Substitutions in a nanobody designed against ribosomal protein uL22

A glutamine near the end of a helix, just before the chain turns into a loop, marked the site addressed by a nanobody on uL22, a protein of the large subunit of the bacterial ribosome. All structures and outcomes described here were computed, and none was tested by experiment.

Target sequence: MQAVARQSFVRITPRKMRVVADIVRGKTCNQALSMLRFVPKAASPFLAKAIKAAVASATQQSDDPKFDPDTLRVSEIRVDEGVKMKRMRPRARGRADIRRRRTSHLTVRVSNQ

Starting nanobody sequence: EVQLVESGGGLVQPGGSLRLSCAASGFTSSFDEMSWVRQAPGKGLEWIGRIFGNGNPSYNPSLQSLVTISRDNSKNTLYLQMNSLRAEDTATYYCARIGFVGDYLRRYWGQGTTVTVSS

Here is the predicted structure of the unmutated complex.
Amino acid sequence: MQAVARQSFVRITPRKMRVVADIVRGKTCNQALSMLRFVPKAASPFLAKAIKAAVASATQQSDDPKFDPDTLRVSEIRVDEGVKMKRMRPRARGRADIRRRRTSHLTVRVSNQ
Amino acid sequence: EVQLVESGGGLVQPGGSLRLSCAASGFTSSFDEMSWVRQAPGKGLEWIGRIFGNGNPSYNPSLQSLVTISRDNSKNTLYLQMNSLRAEDTATYYCARIGFVGDYLRRYWGQGTTVTVSS
Repeated sequence: MQAVARQSFVRITPRKMRVVADIVRGKTCNQALSMLRFVPKAASPFLAKAIKAAVASATQQSDDPKFDPDTLRVSEIRVDEGVKMKRMRPRARGRADIRRRRTSHLTVRVSNQ
Repeated sequence: EVQLVESGGGLVQPGGSLRLSCAASGFTSSFDEMSWVRQAPGKGLEWIGRIFGNGNPSYNPSLQSLVTISRDNSKNTLYLQMNSLRAEDTATYYCARIGFVGDYLRRYWGQGTTVTVSS
């Protein structure tokens, strides 16, 4: 069985997100959540939230009374670049350029296979 | 401390009804799948049904006409109403919950309550 959770427009850059994603990719969901407690990065709570959401979805799909969510692994984490948000300040521009805000689209798949 | 405590079991006559309760405490998550499972003597586990935090139950089709699962979120209590009981319903009935304690996710089990259907 497997389930997917997505979070769009996360205000963490793809590079910062991927650093944390690499730590937890392939772990059991419990291992991943435990490791994220010790990773003091802004990306950590977003990854934890996505893992928890994917686990909830997997639980809802299962009809097996012996299903144990402790057997679920983070089988895939995909980090895509979100849209770059251009910001123009109407006045008091300290810089003449457009400020960019990079975002991420986070996809987490969990599986017990 | 995490606890699931079943109650309401006992001896009941064939054709009778019984309501089981499961009191939950010590859980820290809002995720809230709770379920009933039974085990007849010498048999494997048989799931009865489950209920999610929104109150929607899902039942084992073979038992659906005989059971009703409900929950009271204010009391953290899960209920199983059983009707038209027969000797084959004699079993230990367990409450189970998938949830977090801190950041640790697992399925938790109660100790069980025994139902005996006998004339």

Residues were numbered sequentially along each chain, without an antibody scheme. In the starting model, binder Arg50 and Phe52 of CDR2 lay against that glutamine, target Gln60, while framework Leu45 and Trp47 met the adjoining target loop. CDR3 spanned the target's Asn30, Leu33, Arg37, Lys52, Val55, Thr59, Phe67 and Pro69. Each variant was made from the best design so far, called the reference, and compared with it.

1. R50E, in CDR2, was predicted to be harmful. Binder Arg50 had formed a salt bridge with target Asp63 and hydrogen bonds to the backbone of target Thr59, Gln60 and Ser62. The variant could not be placed with confidence. Glutamate cannot donate those hydrogen bonds and would probably repel the aspartate. The starting design remained the reference.

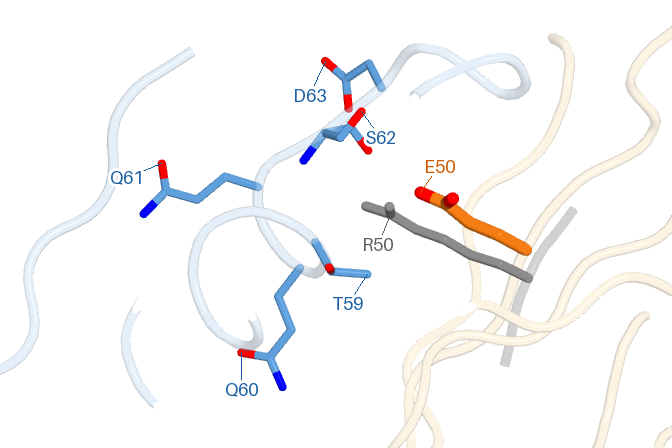
R50E, with the old side chain in gray, the new one in orange and target Thr59 through Asp63 in blue. The close-ups each come from a single predicted structure, whose polar contacts are dashed; the text counts only contacts that most of the models share.

2. I98N and F100D, both in CDR3, were together predicted to diminish binding greatly and were discarded. Binder Ile98 had rested on target Thr59, Phe67 and Pro69, and binder Phe100 on target Leu33 and Lys52. No reliable complex emerged. Small polar side chains probably suited this largely nonpolar surface poorly, although the share of each substitution was unresolved.

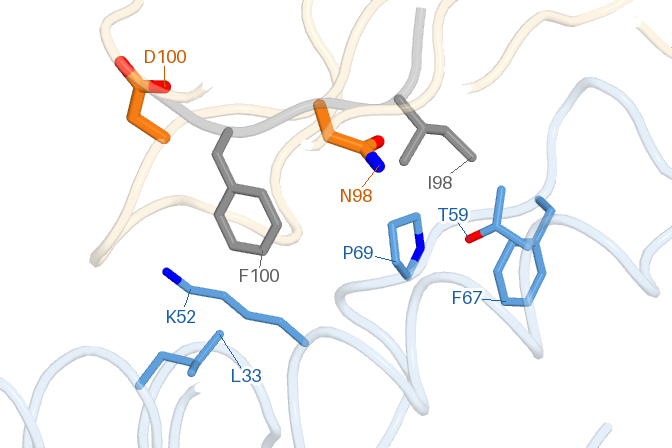
I98N and F100D with target Leu33, Lys52, Thr59, Phe67 and Pro69.

3. F52Y in CDR2, combined with R107L in CDR3, came out far behind in the prediction, and neither was kept. Binder Phe52 had contacted target Gln60, and binder Arg107 had hydrogen-bonded to the backbone of target Phe67. The variant's position on the target was uncertain. A leucine side chain cannot make that bond, but the added tyrosine hydroxyl could also have contributed.

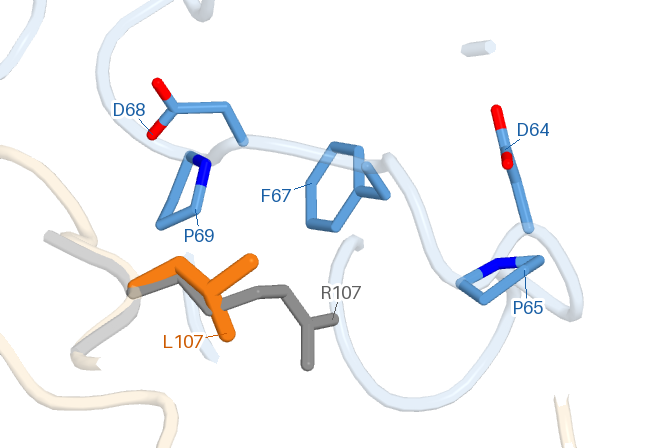
R107L, overlaid on the earlier design's pose, with target Asp64, Pro65, Phe67, Asp68 and Pro69.

4. Y104K with R107I, both in CDR3, made the nanobody much less likely to bind, by the model, so the reference stood. Binder Tyr104 had lain against target Asn30, and isoleucine removed the group with which binder Arg107 reached the target backbone. No dependable binding mode was found. The resemblance to variant 3 suggested that the arginine mattered, though neither variant changed it alone.

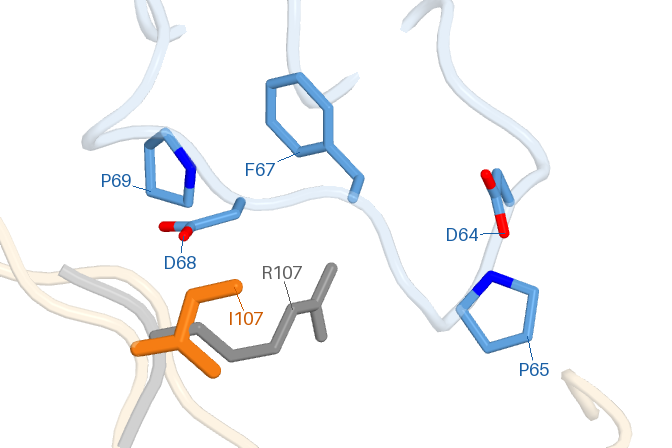
R107I beside target Asp64, Pro65, Phe67, Asp68 and Pro69.

5. F52T, in CDR2, was predicted to boost binding, and this variant became the reference. Unlike the phenylalanine, which had touched target Gln60, the threonine made no persistent contact. Binder Phe100 gained target Val55, and binder Arg107 gained target Pro69 and a hydrogen bond to the backbone of target Asp64. Meanwhile, binder Phe31 left target Ala56, and binder Arg50 lost its bonds to target Thr59 and Ser62. The smaller side chain may have let the nanobody settle in a way that favored CDR3.

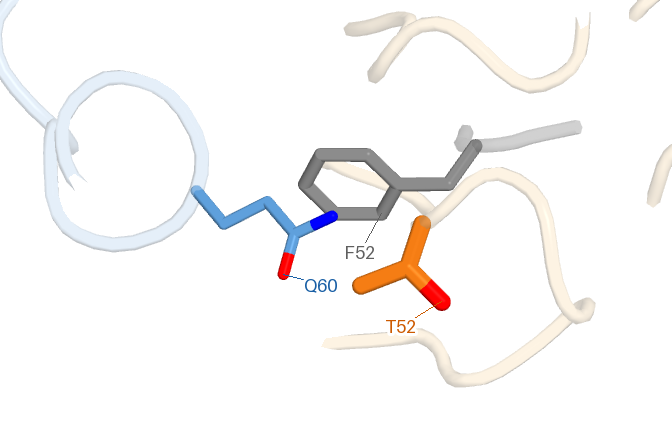
F52T with target Gln60.

6. N56K, in CDR2, was predicted to be harmless but offered no clear gain, and the reference was unchanged. Neither asparagine nor lysine engaged the target consistently, which fitted a position outside the interface.

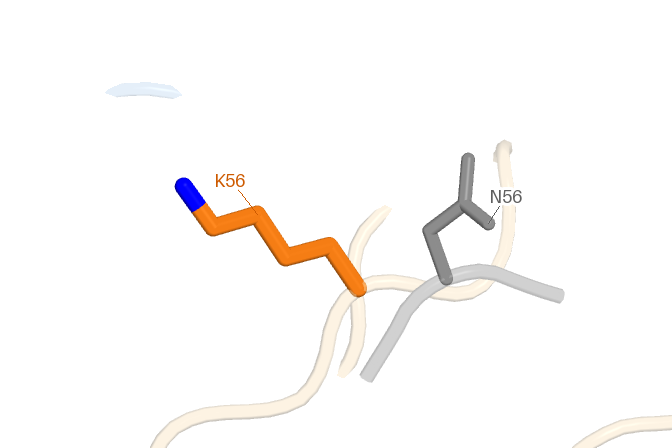
N56K, with no target residue near enough to be drawn.

7. F100Q, in CDR3, gave a variant that was predicted to bind more weakly and was set aside. The phenylalanine had covered target Leu33, Lys52 and Val55, whereas the glutamine found no lasting partner. The salt bridge from binder Asp103 to target Lys52 disappeared, as did packing of binder Leu105 on target Val55 and binder Trp47 on target Asp63. New contacts by binder Leu45, Ile98 and Arg107 did not compensate. The ring probably seated CDR3 on a hydrophobic patch, which would also fit the result with aspartate in variant 2.

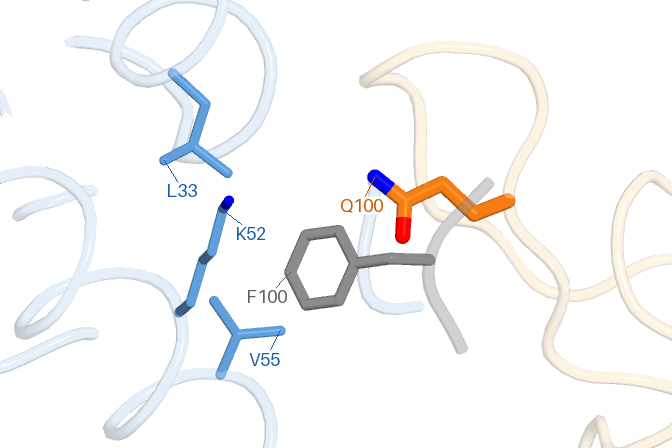
F100Q with target Leu33, Lys52 and Val55.

8. S58N in CDR2 and Y104R in CDR3 together came out behind in the prediction and were not retained. Binder position 58 lost a marginal contact with target Asp63, and the arginine only grazed target Asn30, where the tyrosine had packed. Binder Leu45 and Arg50 gained contacts, but CDR3 loosened: Phe100 left target Val55, Asp103 lost its salt bridge to target Lys52, and Arg107 lost its bond to target Asp64. This pattern hinted at a role for the tyrosine without isolating it.

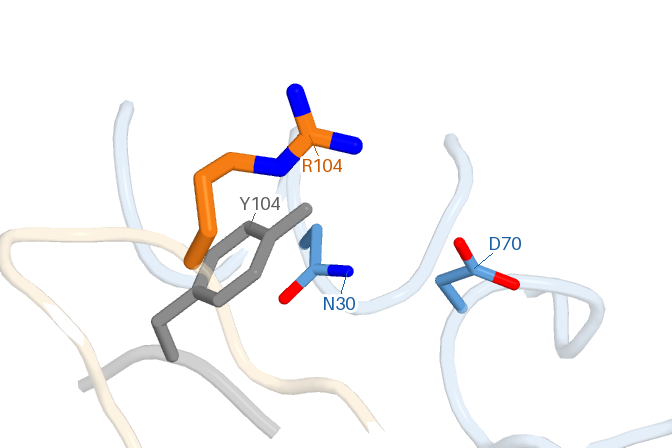
Y104R with target Asn30 and Asp70.

9. D103F, in CDR3, was predicted to be very harmful and was dropped. Binder Asp103 had formed salt bridges with target Arg37 and Lys52, and the variant had no well-defined placement. A phenyl ring offers these basic residues no countercharge, and its bulk may have added to the penalty.

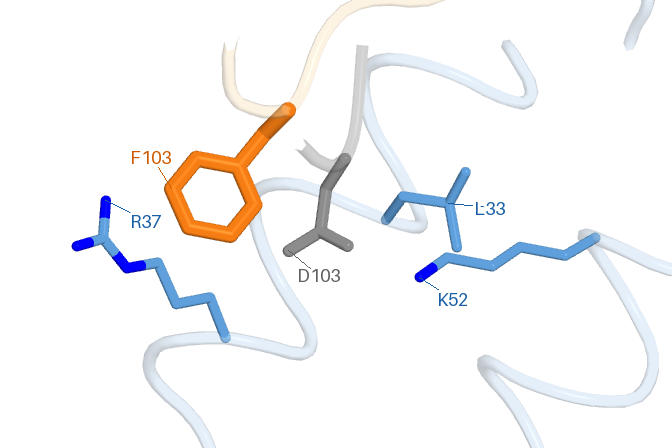
D103F with target Leu33, Arg37 and Lys52.

10. E33Q in CDR1 and G102D in CDR3 produced a variant predicted to bind more tightly, and both joined F52T in the reference. Binder Glu33 had hydrogen-bonded to the backbone of target Gln60. Gln33 instead bonded to the backbone of target Thr59 and Ser62 and lay against target Thr59 and Gln60. Binder position 102 exchanged a glancing contact with target Lys52 for one with target Arg37. Binder Arg50 lost its bond to target Gln60, and binder Asp103 stopped packing on target Arg37. An amide can donate hydrogen bonds to free carbonyls at a helix end, and an extra acid may suit the basic patch, so either substitution could have helped.

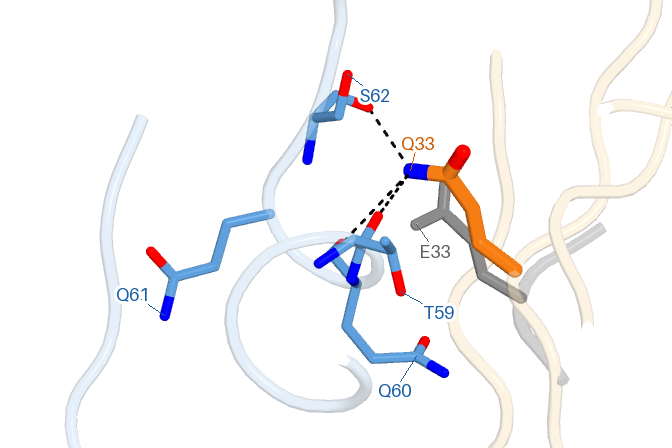
E33Q with target Thr59, Gln60, Gln61 and Ser62.

11. S58N, alone in CDR2, came out about level in the prediction and was not adopted. The asparagine formed a hydrogen bond with target Asp63, which the serine had only brushed. Such a bond may gain little when it merely replaces bonds to water.

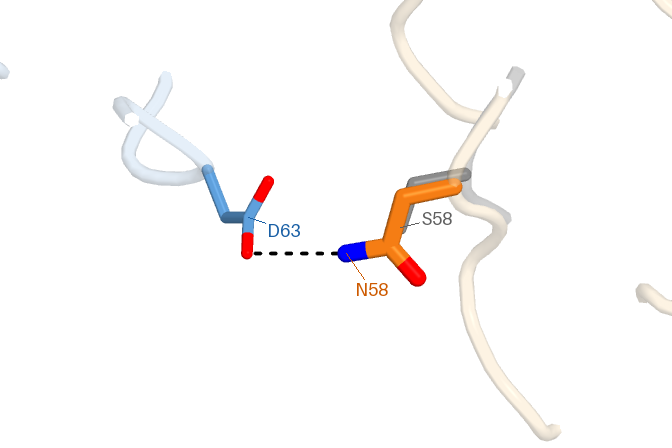
S58N with target Asp63.

12. D32L, in CDR1, was predicted to diminish binding sharply, leaving the reference in place. Binder Asp32 had scarcely reached target Gln60, and the leucine made no sustained contact. However, the backbones of binder Phe31 and Gly53 lost their hydrogen bonds to target Gln60, and binder Gln33 lost its bond to target Ser62. The aspartate therefore seemed to act indirectly, perhaps by holding CDR1 and CDR2 in shape.

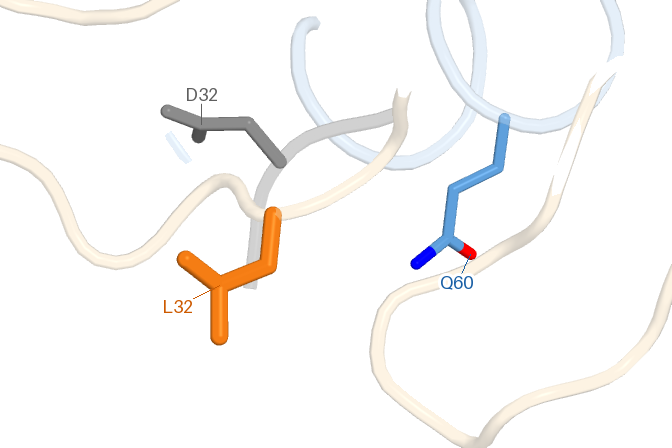
D32L with target Gln60.

13. N56K, in CDR2, now made on the reference carrying E33Q and G102D, was predicted to be helpful and was carried forward. As in variant 6, neither residue had a stable target contact, so the contacts did not explain the gain. The differing outcomes suggested that the effect depended on the surrounding sequence.

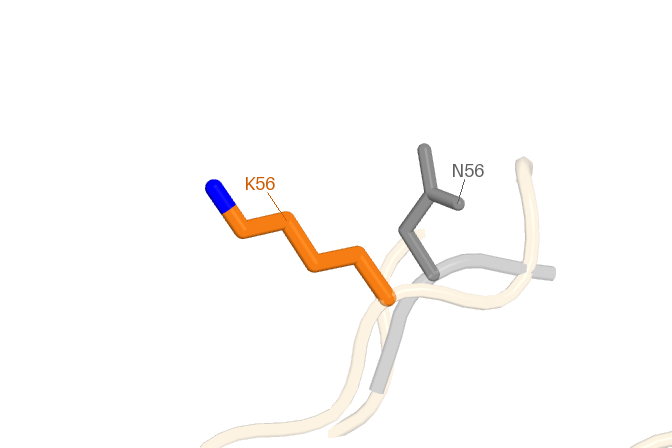
N56K, with no target residue within drawing distance.

14. R50Q, in CDR2, left the nanobody far less likely to bind, by the model, and was rejected. Binder Arg50 had retained its salt bridge with target Asp63, and without the arginine no convincing complex was obtained. Since neutral glutamine and acidic glutamate had both fared poorly, the position probably needed the positive charge or reach of arginine.

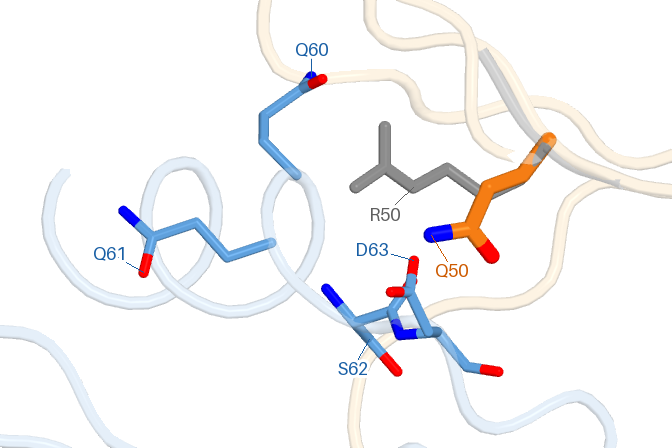
R50Q, overlaid on the earlier design's pose, with target Gln60 through Asp63.

15. D32L in CDR1, paired with S58N in CDR2, was predicted to weaken binding greatly, and the pair was not kept. Binder Asp32 and Ser58 had made only faint contact with target Gln60 and Asp63, respectively, yet the variant could not be positioned reliably. Variants 11 and 12 pointed to the leucine as the likelier cause.

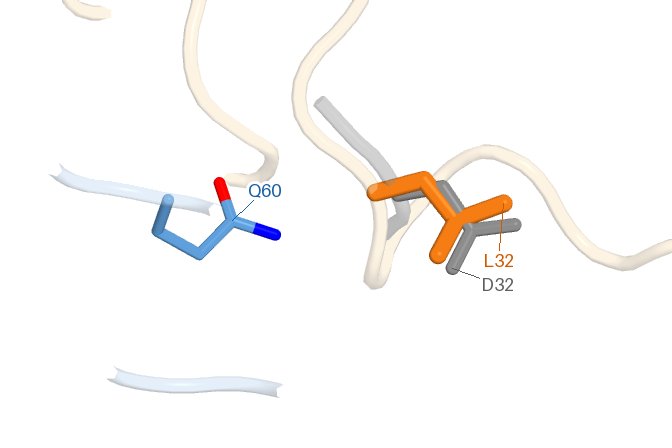
D32L, overlaid on the earlier design's pose, with target Gln60.

16. D32L, made alone on the same reference, fell far behind in the prediction and was again discarded. No trustworthy arrangement was found, so this substitution was sufficient for a large loss without S58N. The slight contact of binder Asp32 with target Gln60 could hardly account for that, which supported a structural role in CDR1.

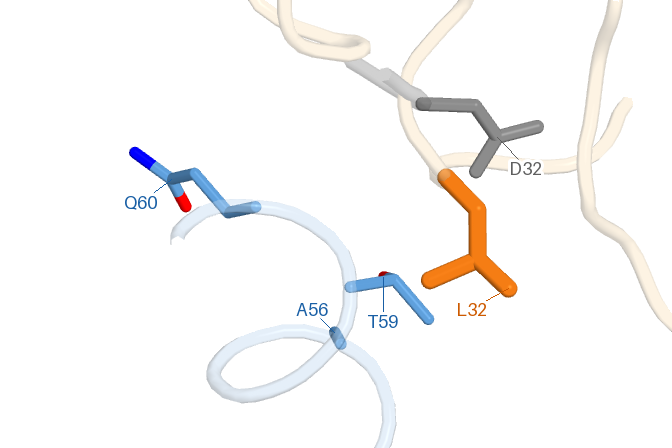
D32L with target Ala56, Thr59 and Gln60.

17. Y104D, in CDR3, was predicted to be strongly harmful, and the tyrosine stayed. Its ring had rested on target Asn30, and it had hydrogen-bonded to target Asp70. The variant's binding mode was unresolved. Aspartate lacks the ring and may have repelled target Asp70, but variants with lysine or arginine here had also lost ground, so the tyrosine's shape and hydroxyl offered a better common explanation than charge.

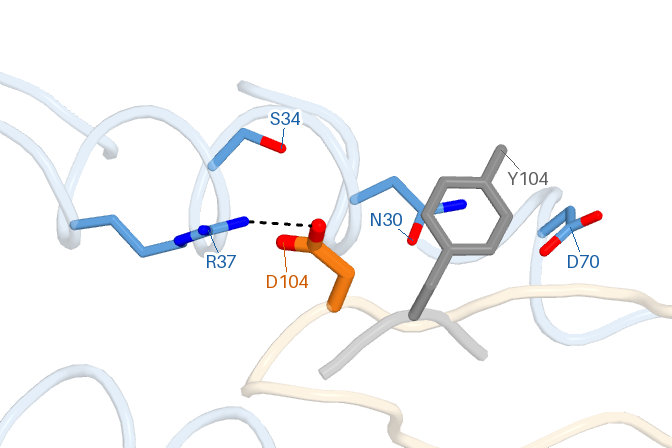
Y104D with target Asn30, Ser34, Arg37 and Asp70.

18. G99L, in CDR3, yielded a variant predicted to bind much more weakly, and it was not taken further. Binder Gly99 had no regular target contact and the variant had no secure placement, so contacts gave no explanation. Glycine may have allowed a backbone turn or close fit that positioned its neighbors, binder Ile98 and Phe100.

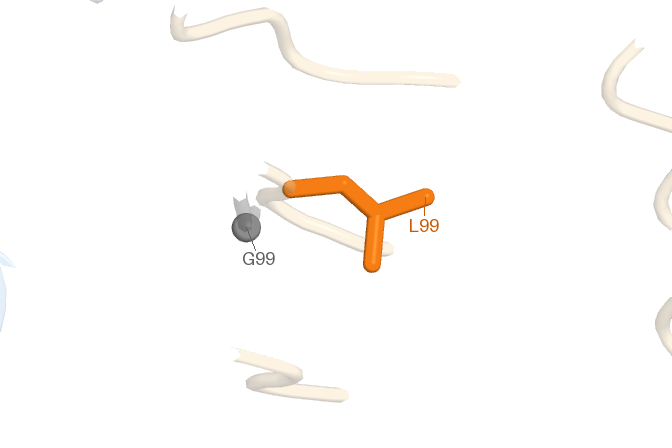
G99L, with no target residue close enough to appear.

The best design overall was variant 13, which carried E33Q, F52T, N56K and G102D. It came out far ahead of the starting design in the prediction, and its interface was modelled with moderate confidence.

Final nanobody sequence: EVQLVESGGGLVQPGGSLRLSCAASGFTSSFDQMSWVRQAPGKGLEWIGRITGNGKPSYNPSLQSLVTISRDNSKNTLYLQMNSLRAEDTATYYCARIGFVDDYLRRYWGQGTTVTVSS

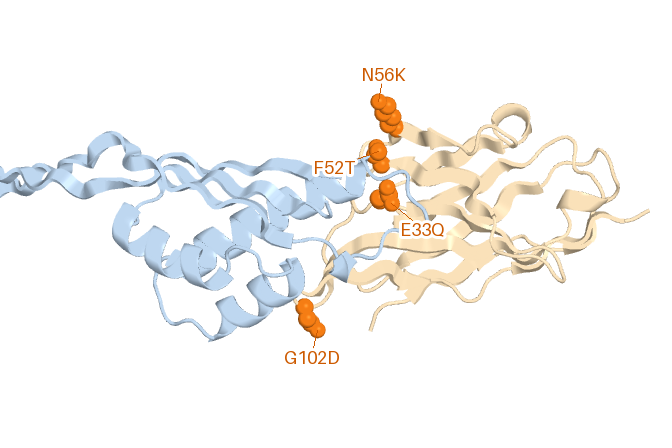
The whole final complex, with the target in pale blue, the binder in pale orange and the side chains that differ from the start as orange spheres.

At the target's helix end and adjoining loop, the predictions favored hydrogen-bond donors and a positive charge. Binder Arg50 paired with target Asp63, and the backbones of binder Phe31 and Gly53 held target Gln60, beside which threonine was preferred to phenylalanine at binder position 52. Binder Gln33 bonded to the backbone of target Thr59 and Ser62, and binder Arg107 to that of target Asp64, Pro65 and Phe67. Framework Trp47 lay against the same target loop.

Across the target's helices, the predictions favored nonpolar and aromatic side chains with an acid beside them. Binder Phe100 covered target Leu33, Lys52 and Val55, with binder Ile98 and Leu105 extending the packing toward target Phe67 and Pro69. Binder Tyr104 met target Asn30 and Asp70, and binder Asp103 paired with target Lys52. The evidence was weaker for binder positions 33, 98, 102 and 107, which were changed only in pairs, and Trp47 and Leu105 were never varied. Binder Lys56 helped in only one background.

The predictions disfavored removing the charges at binder positions 50 and 103, and replacing the rings at 100 and 104 with polar or charged groups. They also strongly disfavored leucine in place of binder Asp32 or Gly99, residues that made little or no target contact but probably shaped the loops that did.